# Tuning a nanobody against a bacterial tetraphosphatase

The target is the asymmetrical bis(5'-nucleosyl)-tetraphosphatase from Amygdalobacter: MAREKSCGAIAFTCLNGVRYYVIVQQIDGHHGFPKGHVEGDESEIMTAMREIKEETGLEPKIMHGFRYEDSYLLPNKADTLKQVIYFLAEYSNQILVPQASEIKQIELLPYDEAYQRLEYYSLKRALHLAEHFLQTSK

The starting binder is a 118-residue nanobody: QVQLVETGGGLVQPGGSLKLSCAASGSINYGSAMGWYRQAPGKQRELVATMFPNGRTYSEDSVKGRFTISRDNAKNTVYLQMNSLKPEDTAVYYCNARFDPDLDYAYWGQGTQVTVSS

Predicted complex (target, then binder):
Amino acid sequence: MAREKSCGAIAFTCLNGVRYYVIVQQIDGHHGFPKGHVEGDESEIMTAMREIKEETGLEPKIMHGFRYEDSYLLPNKADTLKQVIYFLAEYSNQILVPQASEIKQIELLPYDEAYQRLEYYSLKRALHLAEHFLQTSK
Amino acid sequence: QVQLVETGGGLVQPGGSLKLSCAASGSINYGSAMGWYRQAPGKQRELVATMFPNGRTYSEDSVKGRFTISRDNAKNTVYLQMNSLKPEDTAVYYCNARFDPDLDYAYWGQGTQVTVSS
Repeated sequence: MAREKSCGAIAFTCLNGVRYYVIVQQIDGHHGFPKGHVEGDESEIMTAMREIKEETGLEPKIMHGFRYEDSYLLPNKADTLKQVIYFLAEYSNQILVPQASEIKQIELLPYDEAYQRLEYYSLKRALHLAEHFLQTSK
Repeated sequence: QVQLVETGGGLVQPGGSLKLSCAASGSINYGSAMGWYRQAPGKQRELVATMFPNGRTYSEDSVKGRFTISRDNAKNTVYLQMNSLKPEDTAVYYCNARFDPDLDYAYWGQGTQVTVSS
């Protein structure tokens, strides 16, 4: 079984006591989180941090204890498992710089608006779990 | 495996209309985005319109108000209604289906030619 892996993160910041999630709009118009393929010998966290930096300019802190995974067989490659991993990451006092070649725009949205913005059910589930984690973890 | 078959292309005069169809065979589900891309001679393939799993649609600015995407889930078919066609709409139109937001992991049809010429 061959494996392909992409890693990214659900990034957020708190402004005036309100949590805002970083939502990127991709070239094809859908909304999601920054992510990309593992390169070379990168760990999952190394990949997530690299892709977040490339796509948004952010250098957030990965939060301990959250790792969302979605796995499925690739429709266009025989016997290949695709994994998508999302970490949860907080940032503060940083400027967003969208990567023009891949990102149409970046929005900072509170949970309910971020949830409604996401078109894919897997991404809504990841965001829901992240919000739940943040509400219940200390 | 999934196969996508486009139909409905052809030659049409400027200002005319065409309706493209893309029938999907094989295992496709409600979690899929389906849409249309086009490629004119000497140009890169570009997005035309997509319908996402939640029913939201997205279209490129150049076709907004003229092209409408719709879907018949019972037939696993997506349609592109193209109105007010212009010579610059001349291209091969490709159907696309994605189970994941990554374009790298999508199925593509063989394409159908649309030619807008007087």

The target site includes an aromatic and polar stretch from E119 to S122, a patch around D28 and H30, a segment from Y72 to N76, and the lysines K35 and K82. Numbering runs sequentially along each chain, without an antibody scheme. All structures and binding effects here are computed, not measured.

## A106S

The binder's A106, in CDR3, grazes target N76. The A106S variant should bind about as well as the starting design.

Its backbone gains a hydrogen bond to N76, but binder D104 loses one there and binder Y105 loses one to target K82, suggesting an even trade. Alanine stays.

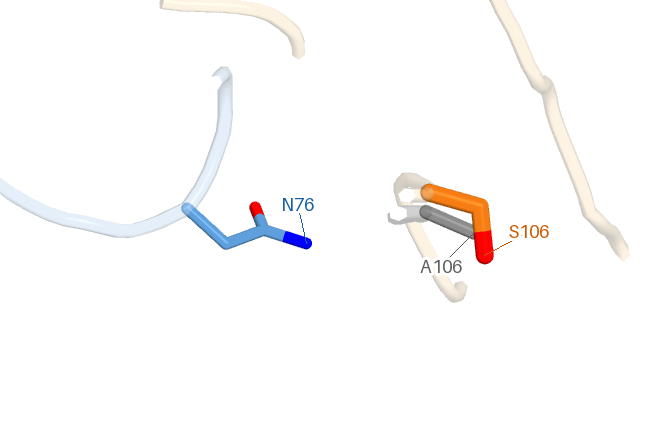
A106S beside target N76, with the old side chain gray, the new one orange and the target blue. These views use one predicted model apiece and draw its polar contacts as dashes; only those that persist from model to model count as bonds in the text.

## F99L

The binder's F99, also in CDR3, rests against target P75. For F99L, the predicted verdict is neutral.

Leucine finds no lasting contact, so the ring seems to contribute little in this design. The swap is not kept.

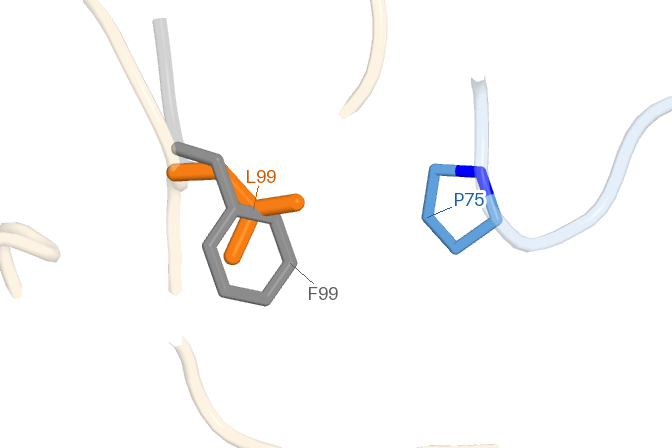
F99L beside target P75.

## A33F and N54R

Binder A33 in CDR1 touches target Y120, and N54 in CDR2 touches target E119. With A33F and N54R, the binder is expected to hold far less tightly.

No reliable bound structure emerges. The larger side chains may crowd the site, but neither can be singled out. Both are dropped.

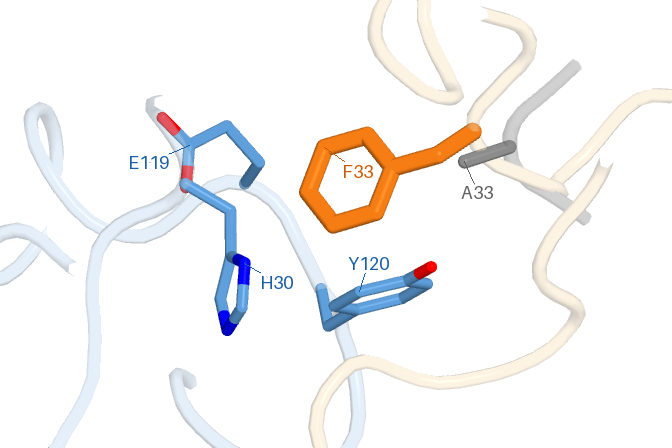
A33F with target H30, E119 and Y120.

## F52Q and Y58W

In CDR2, F52 lies against target G29, H30, E119 and Y120, while Y58 meets target D28 and G29 and hydrogen-bonds to K104. Together, F52Q and Y58W are predicted to be very harmful.

The binder's placement is again too uncertain to read contacts from. Losing the broad F52 ring is one plausible cause. Neither swap stays.

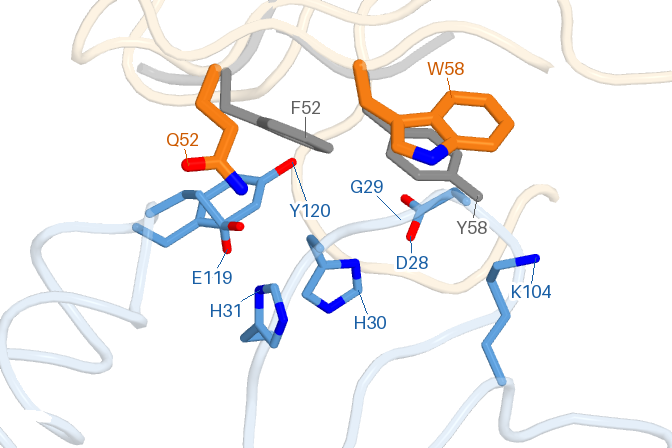
F52Q and Y58W laid onto the earlier pose, near target D28, H30, K104 and Y120.

## G31D

G31 in CDR1 only brushes target Y120. If G31D is made, the binder should bind far better.

Aspartate settles against target Y120 and Y121, hydrogen-bonding to the backbone of Y121 and S122 and to the S122 side chain. Backbone NH groups at the start of a helix are natural partners for a carboxylate, which likely explains the gain. This becomes the best design so far.

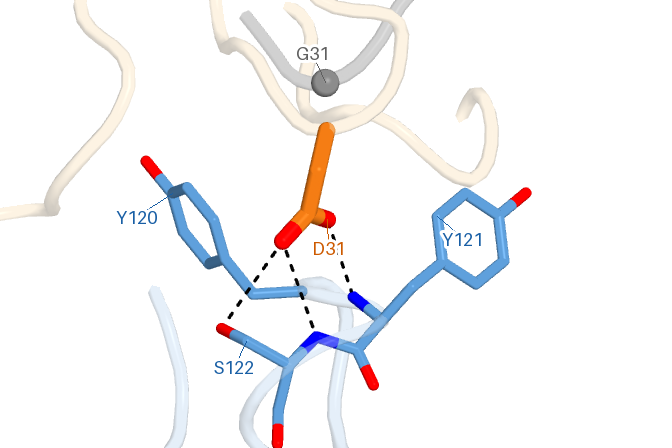
G31D with target Y120, Y121 and S122.

## P101D and Y105N

In CDR3, P101 touches target Y120, while Y105 hydrogen-bonds to target E4 and leans on H37, L74 and K82. Swapping in P101D and Y105N boosts predicted affinity.

D101 forms a salt bridge with target K35 and contacts H30, Y120 and L123. The smaller N105 retains target E4 and L74 as partners. The new charge pair is an appealing explanation, though neither swap is tested alone. Both carry forward.

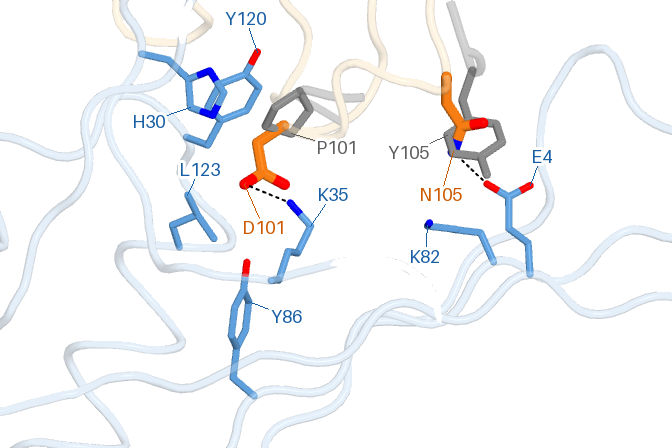
P101D and Y105N with target E4, H30, K35, K82 and Y120.

## D31K and D101P

Binder D31 bonds to target Y121 and S122, and binder D101 pairs with target K35. The variant with D31K and D101P should bind far less tightly than the best design so far.

Lysine merely skims Y121, and proline cannot form the salt bridge. Both losses probably matter, and the aspartates stay.

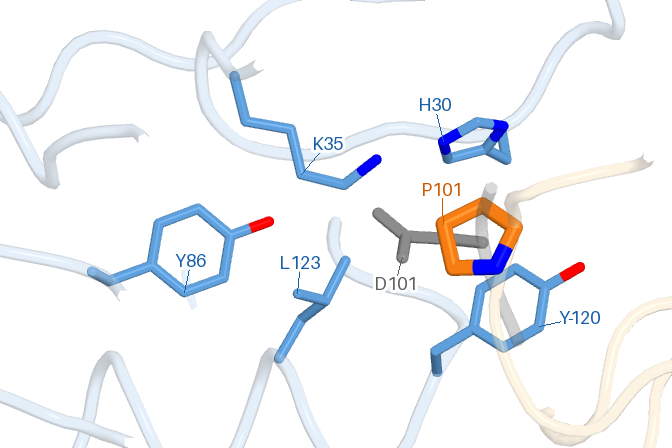
D101P with target H30, K35 and Y120.

## A33S and D100S

Binder A33 now makes only glancing contact with target Y120, while D100 in CDR3 hydrogen-bonds to target Y72. For A33S with D100S, the computed verdict is favorable.

S33 hydrogen-bonds to target Y120, and S100 to target S122. Small hydroxyl groups seem to suit this polar stretch, even though binder R98 loses its salt bridge to target D28. The pair shares the credit and carries forward.

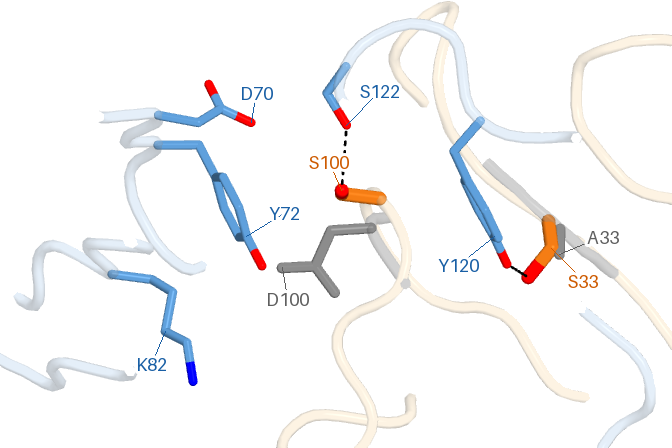
A33S and D100S with target Y72, Y120 and S122.

## D31S and F99V

Binder D31 holds target Y121 and S122, while binder F99 now lies against target Y72 and P75, with a backbone hydrogen bond to Y72. The binder bearing D31S and F99V is modelled to engage far less tightly.

Serine hardly reaches Y121, valine has no stable partner, and binder S100 loses its bond to S122. Both replacements may be too short, and neither is kept.

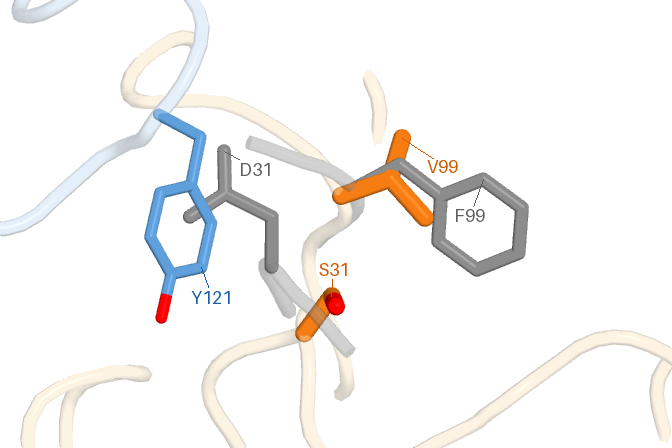
D31S and F99V near target Y121, with the old binder laid onto the new pose.

## D31Q and F99L

The same binder residues change again: D31, bonded to target Y121 and S122, and F99, against target Y72 and P75. D31Q with F99L is predicted to do substantial harm.

Glutamine touches Y121 without the hydrogen bonds, and leucine keeps only P75. Since F99L was neutral earlier, suspicion falls on glutamine's extra length, although F99 has since gained its Y72 contacts. Both swaps are dropped.

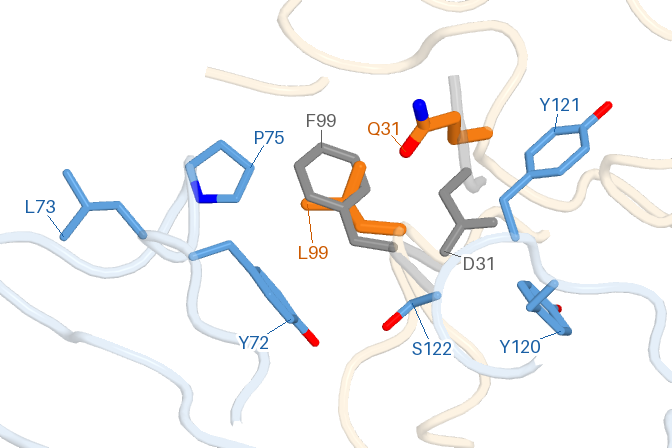
D31Q and F99L with target Y72, P75, Y121 and S122.

## D104S

D104 in CDR3 hydrogen-bonds to target H37 and forms a salt bridge with K82. With D104S, the binder should bind about equally well.

Serine bonds to target H37 and E4, perhaps offsetting the lost charge pair. Aspartate stays.

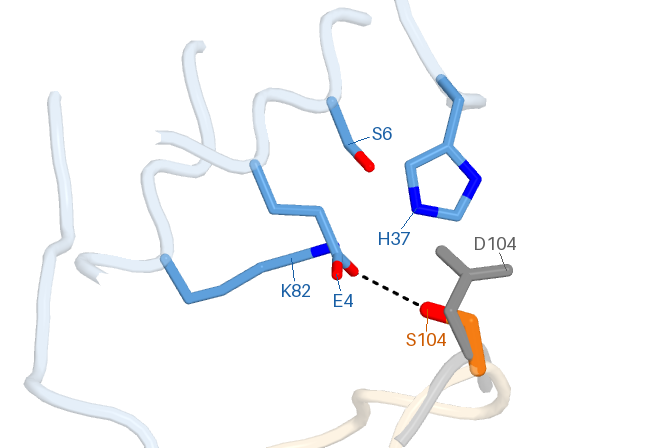
D104S with target E4, S6, H37 and K82.

## Y58W and R98S

Binder Y58 sits against target D28 and G29 and bonds to K104, while R98 in CDR3 has no consistent partner. Y58W with R98S severely compromises predicted affinity.

Tryptophan bonds to the D28 backbone but loses K104, and S98 makes no lasting contact. Binder V2 also loses target P75 and N76. Both variants containing Y58W fare badly, which hints at a poor fit, but R98 could also be supporting the CDR3 loop. Neither swap is kept.

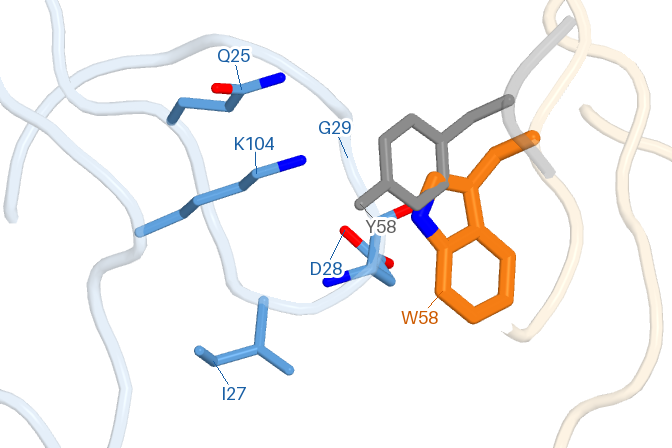
Y58W with target D28, G29 and K104.

## D31N and D104T

Binder D31 bonds to target Y121 and S122, and binder D104 to target H37 and K82. The variant with D31N and D104T should bind about as well as the best design so far.

Asparagine preserves the hydrogen bonds at position 31, suggesting that shape matters more than charge there. Threonine still touches H37, and that position's salt bridge again looks dispensable. The design stays unchanged.

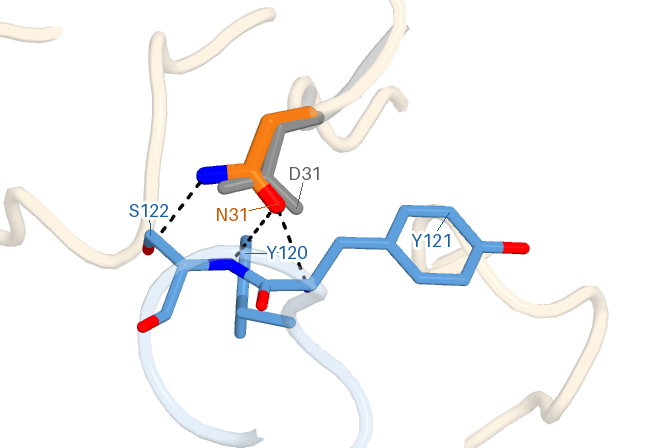
D31N with target Y120, Y121 and S122.

## Y58T and D102W

Binder Y58 spans target D28, G29 and K104, while D102 in CDR3 hydrogen-bonds to target Y72 and pairs with K82. For Y58T with D102W, the predicted verdict is unfavorable.

Threonine scarcely reaches D28. Tryptophan spreads over target Y72, K82, Q83 and V84, but the added surface apparently cannot repay the lost tyrosine contacts and polar bonds. Both are dropped.

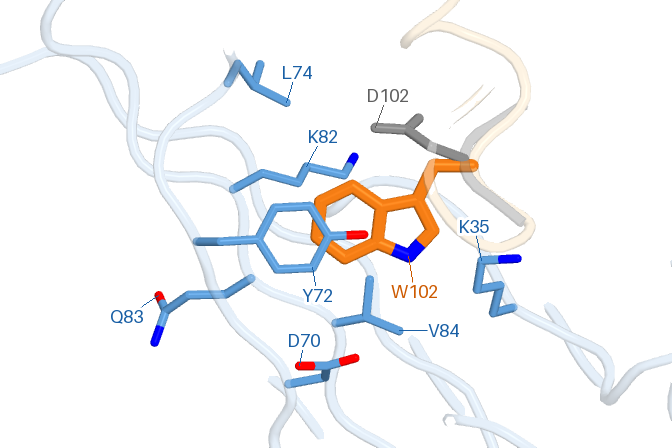
D102W with target Y72, K82, Q83 and V84.

## R56G and D101V

R56 in CDR2 pairs with target E119 and bonds to the backbone of Q116 and R117, while binder D101 pairs with target K35. R56G with D101V is computed to harm binding.

Glycine loses those contacts, and valine keeps only target Y120 and L123. Removing the salt bridges is a likely cause, though their shares cannot be separated. Neither swap stays.

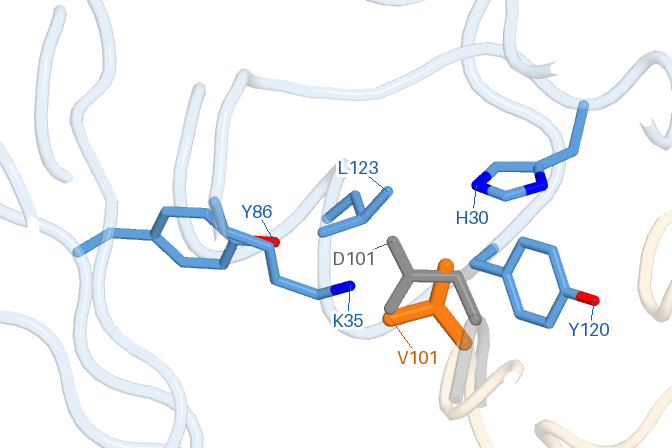
D101V with target H30, K35, Y120 and L123.

## The final design

The best design overall carries G31D, A33S, D100S, P101D and Y105N, and is predicted to bind far better than the start: QVQLVETGGGLVQPGGSLKLSCAASGSINYDSSMGWYRQAPGKQRELVATMFPNGRTYSEDSVKGRFTISRDNAKNTVYLQMNSLKPEDTAVYYCNARFSDDLDNAYWGQGTQVTVSS

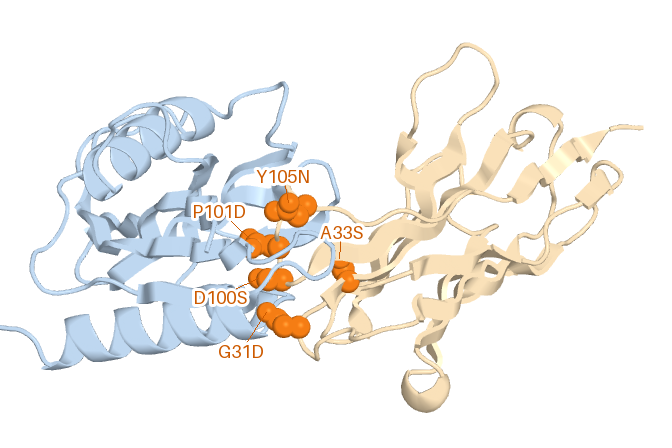
The final complex, with the target pale blue, the binder pale orange and the changed side chains as orange spheres.

## What this target wants

The predictions most clearly favor aspartate at binder position 31, hydrogen-bonded to target Y121 and S122, with asparagine an apparent substitute. Paired swaps also favor serines at 33 and 100, and an aspartate at 101 facing target K35 alongside asparagine at 105.

The favored design keeps aromatic F52 and Y58 around target G29, R56 opposite target E119, and D102 opposite target K82. Binder positions 104 and 106 appear tolerant of small polar residues.

The predictions argue against lysine, serine or glutamine at 31, added bulk at 33 and 54, and replacing the CDR2 aromatics or the charges at 56, 101 and 102. Each of these warnings comes from paired swaps, so the blame on any single residue remains an inference.